# Side-chain swaps in a minibinder against DhaR

The target was the HTH-type transcriptional repressor DhaR from Mycobacterium sp.

Target sequence: MARTPVRQHLVEKGTQVFLERGYSGSAVQDITAAAEVPKGSFYNHFESKEAFGGQVLQEFFSDLQRTISSTLEDASVPPVRRLQNYFAAIIETLDGQGCLIGNFSVELSPLSDVVRTELLRIFEQWVKPFQKCIIEGQETGSIRRDLAPDLLADFLIASWQGAILRMKIERNREPLDQFLTVVFEALLPSTENISNES

Starting binder sequence: SDEPKPGETQTERRIRLAKRIERKIAEAEERLKKDKKNAEEIKAAIKLLKKILAIVLTGLAESIANAMQ

Computed backbone of the complex, before any changes:
């Protein structure tokens, strides 16, 4: 049959398997069964489950990169609104699916240097546009200036993963809404404007 | 329905998300006709929803290509 390469088909089906069962709960044969290919076909395309996991993370991050470009990097929009737009877009597309980046970080960073290296590269690419957006907000006075922008960016990404974890357990969006409330009403606003109450 | 079905594929999920976003755009366009006070916020929301729809449709095209393999 004329098809896109089996390699990409394995990545698509493996992504679904990892989201449903986790990395440790998934065997290579679960992936090949989902892709409807022989068990031996996997190793024609990937050296290991670990190398495959790295590729799946990259493909998952590509959707995130499109969101980053459309929201955090839209210079026509004020910095705080860029952040709000980013989280609104992610909430809309997340749809209860969870985040492979967070899942793999918990399962694999102590166990696999290959996956840990890929996660570090992904987090660097993820943090950078947040840092740039926060710096601009600090320069214009819309974001607090008493905390370093890399500290705020790292905290936002880490605490977002915690909100996703709770959403998966509670099966509702309240943890995401709580995250947004704390971030935009308490964490980011400039403290210098509070003394001007009238 | 906006709820996922048991065994939903990524293609089916992306179709459902695209339909949901299209409905939100239509609802926001109707609100724009009625809500002059918040018109700029509603226009900004529509612009964002259209960007999100483009992201979902790109992912859908990729899912369909992979599923035909």
């Amino acid at each position: 049959m004329a098809r896109t390469p089996v390699r990409q088909h394995l990545v698509e089906k493996g992504t679904q398997v990892f989201l449903e069962r986790g990395y440790s709960g998934s065997a290579v044969q679960d992936i090949t069964a989902a892709a409807e290919v022989p068990k031996g076909s996997f190793y024609n395309h990937f050296e290991s489950k670990e190398a495959f996991g790295g590729q799946v993370l990259q493909e998952f991050f590509s959707d995130l990169q499109r969101t980053i470009s459309s929201t955090l990097e839209d210079a026509s929009v004020p910095p705080v609104r860029r952040l709000q737009n980013y989280f609104a877009a992610i909430i809309e597309t997340l749809d209860g699916q969870g985040c492979l980046i967070g899942n793999f970080s918990v399962e694999l960073s102590p166990l696999s240097d290959v996956v840990r290296t890929e996660l570090l590269r992904i987090f660097e690419q993820w943090v950078k546009p947040f840092q740039k957006c926060i710096i601009e907000g600090q320069e214009t006075g819309s974001i607090r200036r008493d905390l370093a922008p890399d500290l705020l960016a790292d905290f936002l990404i880490a605490s977002w993963q915690g909100a996703i974890l709770r959403m998966k357990i509670e099966r509702n969006r309240e943890p995401l809404d709580q995250f947004l409330t704390v971030v935009f009403e308490a964490l980011l606003p400039s403290t210098e404007n509070i003394s001007n109450e009238s | 329905s906006d709820e996922p079905k048991p065994g939903e594929t990524q293609t089916e999920r992306r179709i459902r998300l695209a339909k949901r976003i299209e409905r939100k755009i239509a609802e926001a366009e109707e609100r724009l006709k009625k809500d002059k006070k918040n018109a700029e916020e509603i226009k900004a929301a529509i612009k964002l929803l259209k960007k999100i729809l483009a992201i979902v449709l790109t992912g859908l095209a990729e899912s369909i290509a992979n599923a035909m393999q």

All structures and binding outcomes described here were computed predictions, not measurements.

## 1. M68L

Binder Met68, near the end of helix 2, only grazed target Ala2. The swap to leucine left predicted binding about level with the parent (the best design so far, here the starting one) and was not kept. Leu68 merely brushed target Pro5, suggesting a peripheral position.

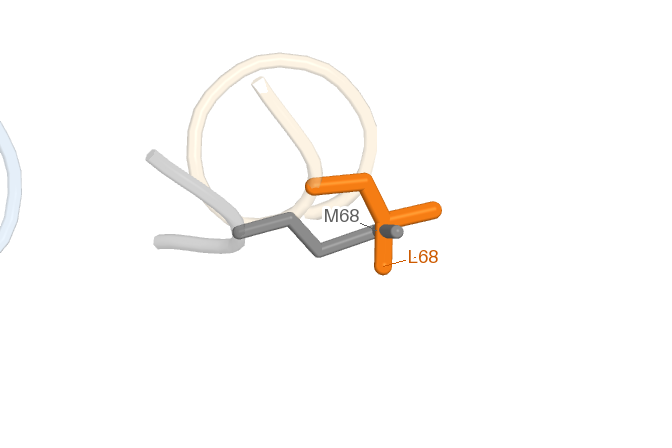
M68L, with the parent overlaid on the new pose, the old side chain gray and the new one orange; target residues, blue in other close-ups, were too distant to draw. Dashes in these pictures mark polar contacts in a single prediction; the discussion ignores those that don't recur across predictions.

## 2. I55A

Binder Ile55, in helix 2, rested against target Arg66, Thr67 and Ser70. The alanine variant severely underperformed in silico and was dropped. It could not be placed reliably on the target, so the starting design may have depended on this packing.

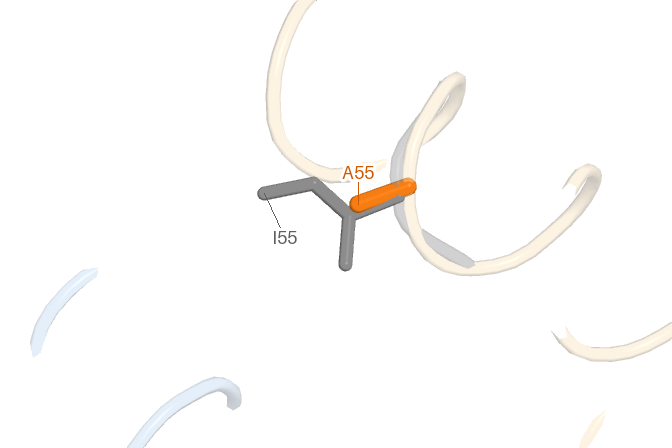
I55A, with the parent overlaid on the new pose and no target residue near enough to draw.

## 3. A65Y

Binder Ala65, in helix 2, had no consistent target partner. Tyrosine was expected neither to help nor to hurt, and the parent stood. Tyr65 found no stable partner either, which probably left its larger surface unused.

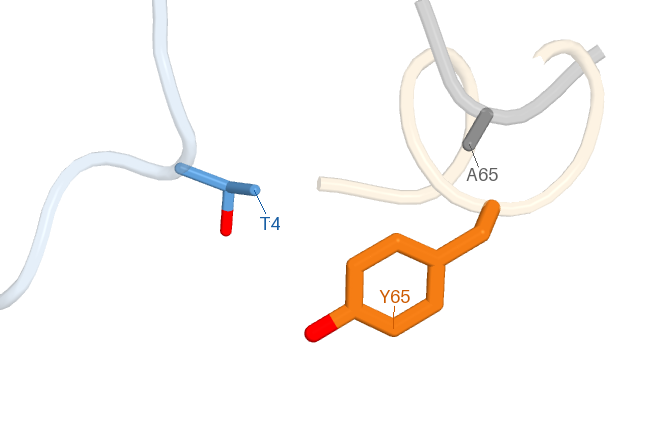
A65Y beside target Thr4.

## 4. R16L, K24H and M68Y

In binder helix 1, Arg16 formed a salt bridge with target Asp95, and Lys24 formed one with target Glu92 while lying near target Arg173. Binder Met68 grazed target Ala2. Together the swaps were predicted to diminish binding sharply and were discarded. No dependable binding arrangement emerged. Removing positive charges opposite acidic residues was a plausible cause, although no swap was tested alone.

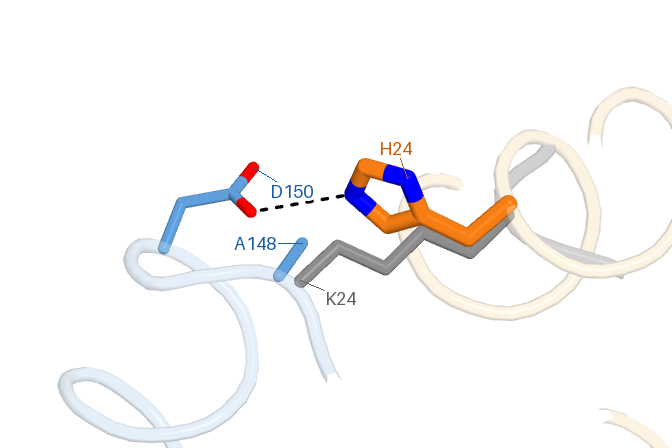
K24H, with the parent overlaid on the new pose, near target Ala148 and Asp150.

## 5. Q10Y, L17I and M68Q

In binder helix 1, Gln10 lightly touched target Glu12 and Gln16, while Leu17 lay against target Thr93 and Asp95. Binder Met68 had only its marginal contact with target Ala2. The variant outperformed the parent in silico, and all three swaps were carried forward.

Tyr10 settled against target Thr15, Leu19 and Phe60, and hydrogen-bonded to target Asp63 and, through its backbone, target Glu12. Ile17 retained target Thr93, and Gln68 stayed peripheral. An aromatic ring with a polar tip seemed well suited to a nonpolar patch bordered by an acid, but this step could not separate the three contributions.

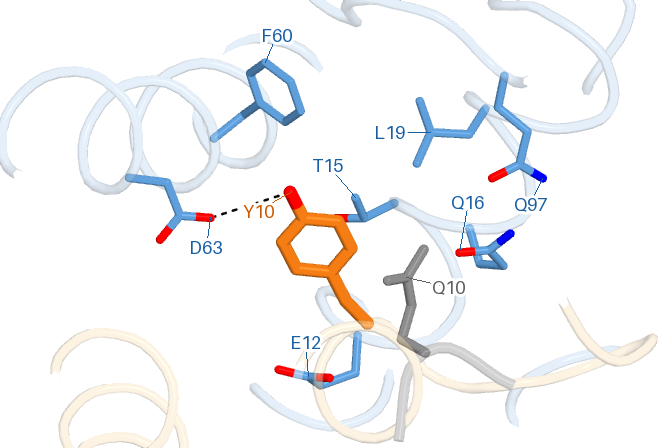
Q10Y among target Glu12, Thr15, Gln16, Leu19, Phe60, Asp63 and Gln97.

## 6. E8Q, L48Q and Q69F

Binder Leu48, in helix 2, leaned on target Asn85, while binder loop residues Glu8 and Gln69 skimmed target Gln16 and Pro5, respectively. This combination was expected to hurt and was rejected.

Gln8 made fuller contact with target Gln16, and Phe69 remained marginal. Gln48 scarcely reached target Asn85 and Ala88, and nearby binder Lys51 lost its hold on target Ser70 and Asp74. This stretch of helix 2 may have loosened, though no single swap could be blamed.

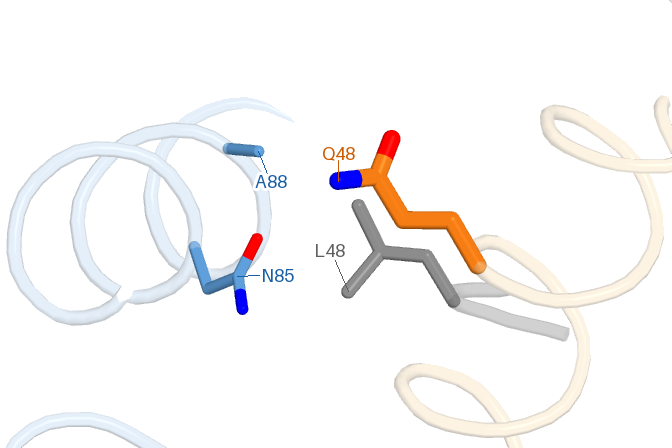
L48Q with target Asn85 and Ala88.

## 7. I52T

Binder Ile52, in helix 2, contacted target Ala89 and Glu92. With threonine there, the design performed about as well as the parent in silico and was not adopted. Thr52 kept both partners, suggesting that a smaller side chain sufficed.

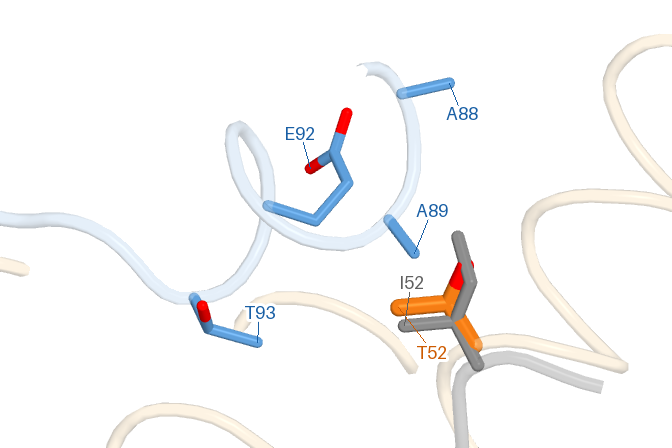
I52T with target Ala88, Ala89, Glu92 and Thr93.

## 8. K5P

Lys5, in the binder's N-terminal loop, made no lasting contact with the target. Proline left predicted binding essentially unchanged, so lysine stayed. Pro5 was equally unengaged, which probably explained the tolerance.

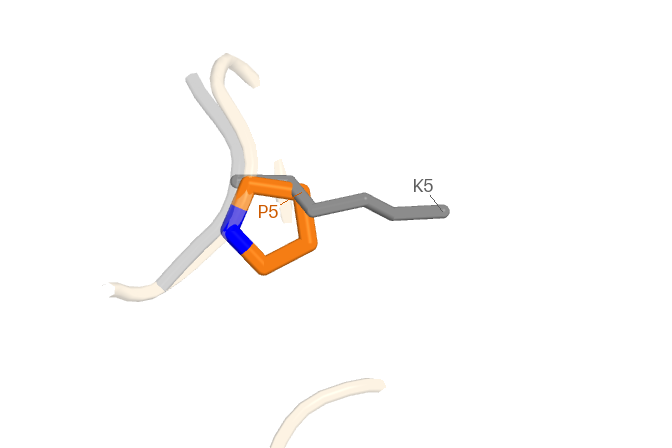
K5P, with no target residue close enough to show.

## 9. E8N

Binder Glu8, in the same loop, lay at the edge of contact with target Gln16. The swap to asparagine was predicted to diminish binding and was set aside. The Asn8 backbone hydrogen-bonded to target Lys13, while binder Gly7 lost its equivalent bond. Both amide replacements tried here removed a negative charge near that lysine, which may have mattered, but the contacts offered no clear explanation.

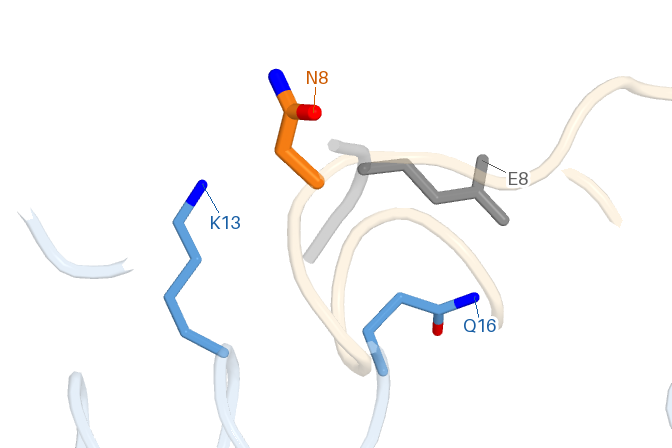
E8N with target Lys13 and Gln16.

## 10. I55A

Binder Ile55 still lay against target Arg66, Thr67 and Ser70, now in a parent carrying Q10Y, L17I and M68Q. Here alanine was predicted to boost binding, and it was kept.

Ala55 touched only target Arg66, so the contacts did not explain the gain. The reversal from step 2 suggested that the intervening swaps had anchored the binder well enough to make the isoleucine dispensable.

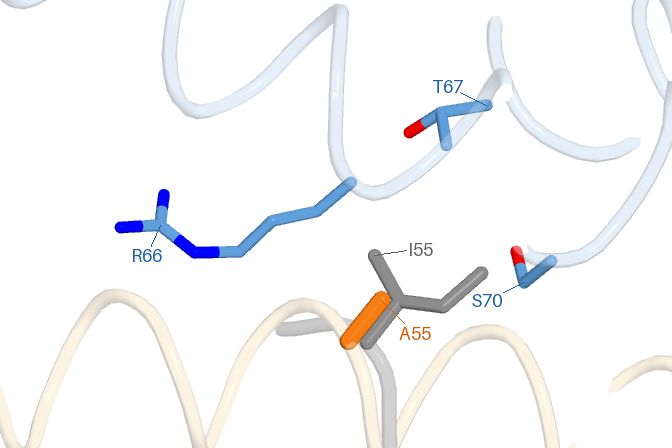
I55A with target Arg66, Thr67 and Ser70.

## 11. I52M

Binder Ile52 sat against target Ala89 and Glu92. The methionine variant underperformed in silico and was dropped. Met52 reached the same partners, but binder Leu49 lost contact with target Glu92. The longer, more flexible chain may have disturbed the neighboring packing.

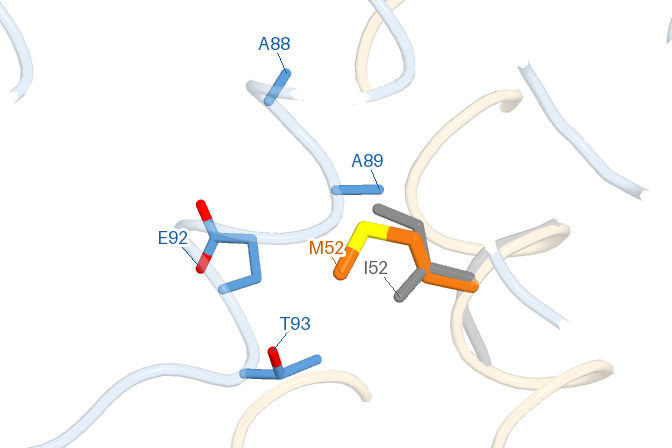
I52M with target Ala88, Ala89, Glu92 and Thr93.

## 12. Y10A, T11D and G59A

Binder Tyr10 covered target Glu12, Thr15, Leu19 and Phe60 and hydrogen-bonded to target Asp63. Its neighbor Thr11 hydrogen-bonded to target Glu12, and Gly59, in binder helix 2, just reached target Asp63 and Arg66. These swaps were expected to hurt badly, and none was retained.

Ala10 kept only a faint contact with target Glu12, and Asp11 faced that glutamate with a like charge in place of hydrogen bonds. Ala59 remained marginal. Lost aromatic packing and charge repulsion were both likely contributors, in unknown shares.

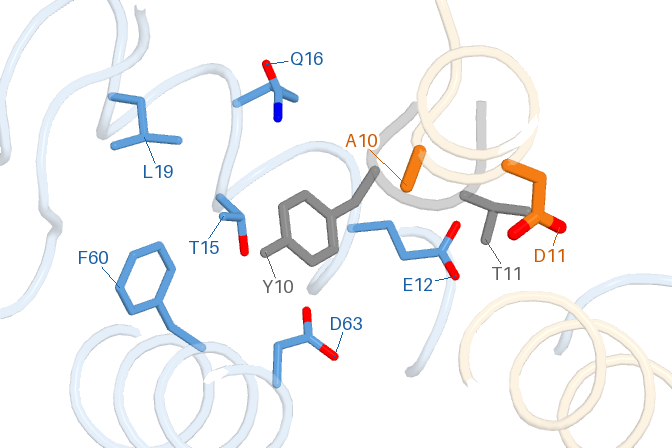
Y10A and T11D with target Glu12, Thr15, Gln16, Leu19, Phe60 and Asp63.

## 13. I52T

Binder Ile52 contacted target Ala89 and Glu92, in a parent that now had Ala55 one helical turn away. Threonine outperformed isoleucine in silico, and this design became the parent.

Thr52 touched target Ala89, while binder Ile21 gained contact with target Glu92. Because the same swap was neutral in step 7, its benefit appeared to depend on Ala55. Small side chains at both positions may have let the binder seat more closely.

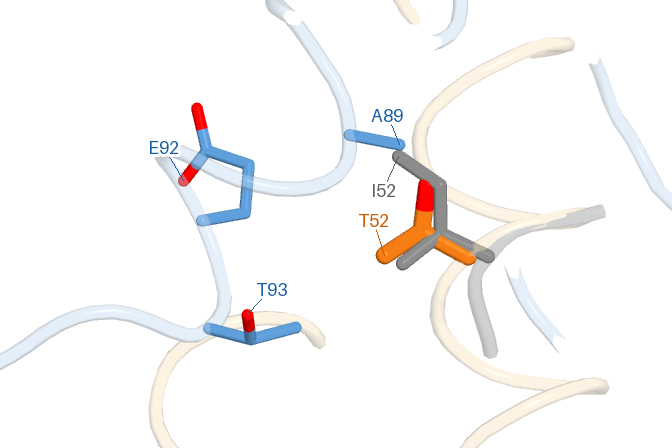
I52T with target Ala89, Glu92 and Thr93.

## 14. Y10Q

Binder Tyr10 lay across target Glu12, Thr15, Leu19 and Phe60, with hydrogen bonds to target Glu12 and Asp63. Restoring the original glutamine was predicted to diminish binding, so tyrosine remained.

Gln10 held target Glu12 and Thr15 but no longer engaged target Leu19, Phe60 or Asp63. Binder Arg14 also lost its salt bridge to target Glu59. This single swap isolated a benefit of tyrosine, most likely arising from its ring and hydroxyl.

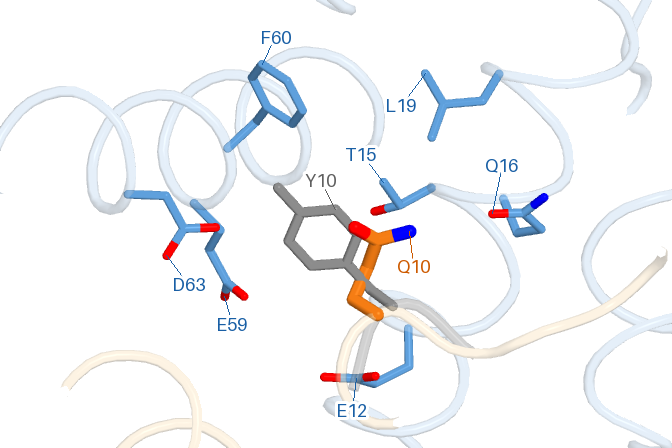
Y10Q with target Glu12, Thr15, Gln16, Leu19, Glu59, Phe60 and Asp63.

## 15. T11S

Binder Thr11, early in helix 1, hydrogen-bonded to target Glu12 through both backbone and side chain. Serine was expected to help slightly and was carried forward. Ser11 preserved those bonds, and binder Arg13 gained contact with target Gln16. The threonine methyl group appeared unnecessary, although the source of the small gain was uncertain.

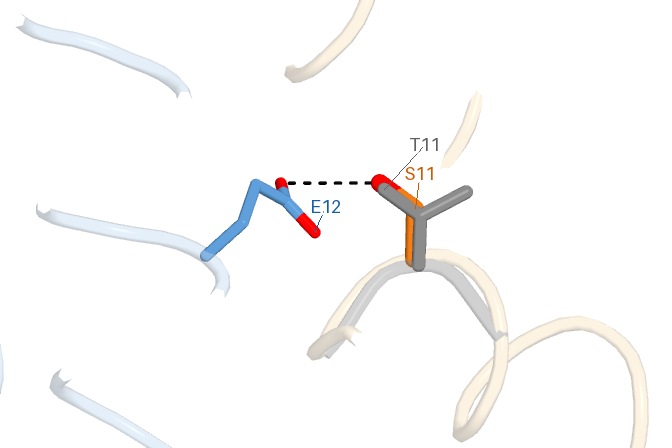
T11S with target Glu12.

## 16. G59I

Binder Gly59, in helix 2, made only glancing contact with target Asp63 and Arg66. The isoleucine variant underperformed in silico and was not kept.

Ile59 pressed against target Ser62 and Asp63. However, binder Arg13 lost its contacts with target Gln16 and Thr93, and binder Arg14 lost its salt bridge to target Glu59. The added bulk may have shifted helix 1, trading established interactions for local packing.

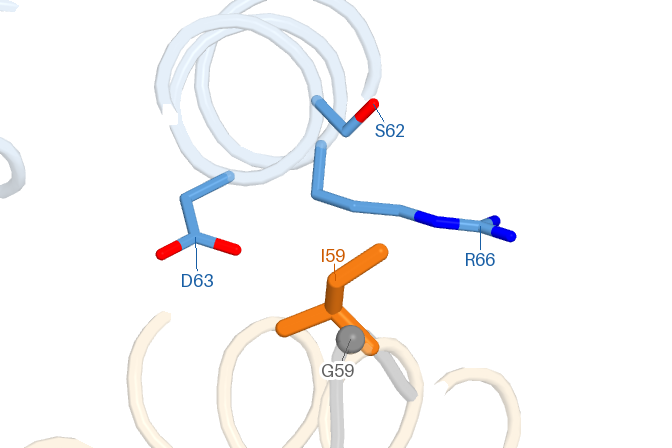
G59I with target Ser62, Asp63 and Arg66.

## 17. L48S

Binder Leu48, in helix 2, rested on target Asn85. Serine was predicted to diminish binding greatly and was rejected. The binder's position on the target became too uncertain to assign contacts. Consistent with step 6, this site appeared to need a sizable nonpolar side chain, whether for contact with the target or for the stability of the binder's own helix.

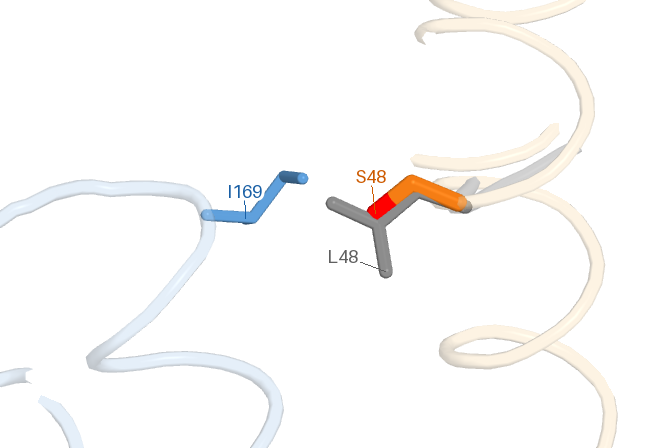
L48S, with the parent overlaid on the new pose, near target Ile169.

## Final design

The best design came from step 15 and carried Q10Y, T11S, L17I, I52T, I55A and M68Q. It far outperformed the starting binder in silico, and its interface was predicted with confidence.

Final binder sequence: SDEPKPGETYSERRIRIAKRIERKIAEAEERLKKDKKNAEEIKAAIKLLKKTLAAVLTGLAESIANAQQ

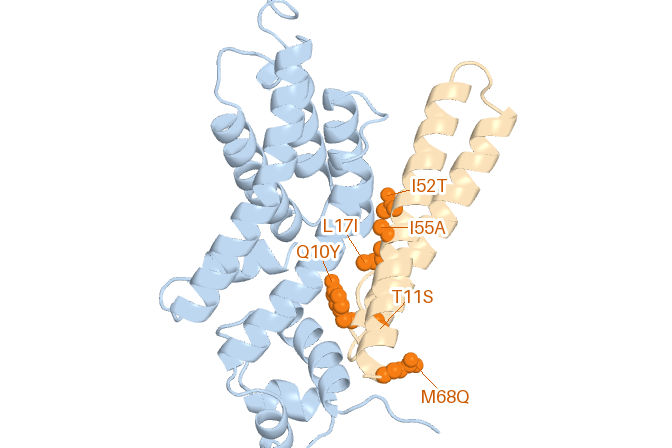
The final complex, with the target pale blue, the binder pale orange and the side chains that differ from the start as orange spheres.

## What the predictions favored against DhaR

In binder helix 1, the predictions favored tyrosine at position 10, covering target Thr15, Leu19 and Phe60 and bonding to target Asp63. Binder position 11 suited a small hydroxyl side chain facing target Glu12, with serine slightly ahead of threonine. Binder Ile17 and Ile21 added packing against target Thr93 and Glu92, respectively.

Complementary charges ran along the modelled interface, though none was tested individually. Binder Arg13 and Arg16 paired with target Asp95, binder Arg14 with target Glu59 and Asp63, and binder Lys24 with target Glu92. In helix 2, binder Lys51 met target Asp74, and binder Glu62 met target Arg66.

Elsewhere on binder helix 2, the predictions favored leucine at position 48 and small residues beyond it: threonine at 52, alanine at 55 and glycine at 59. Context mattered, since Ala55 helped only after the step 5 swaps, and Thr52 only after Ala55. Single swaps at binder positions 5, 65 and 68 made little difference.

The predictions argued against removing the ring at binder position 10, placing a polar residue at 48, or using asparagine at 8, methionine at 52 or isoleucine at 59. Less directly, the combined swaps argued against an acid opposite target Glu12 and against removing the positive charges facing target Glu92 and Asp95.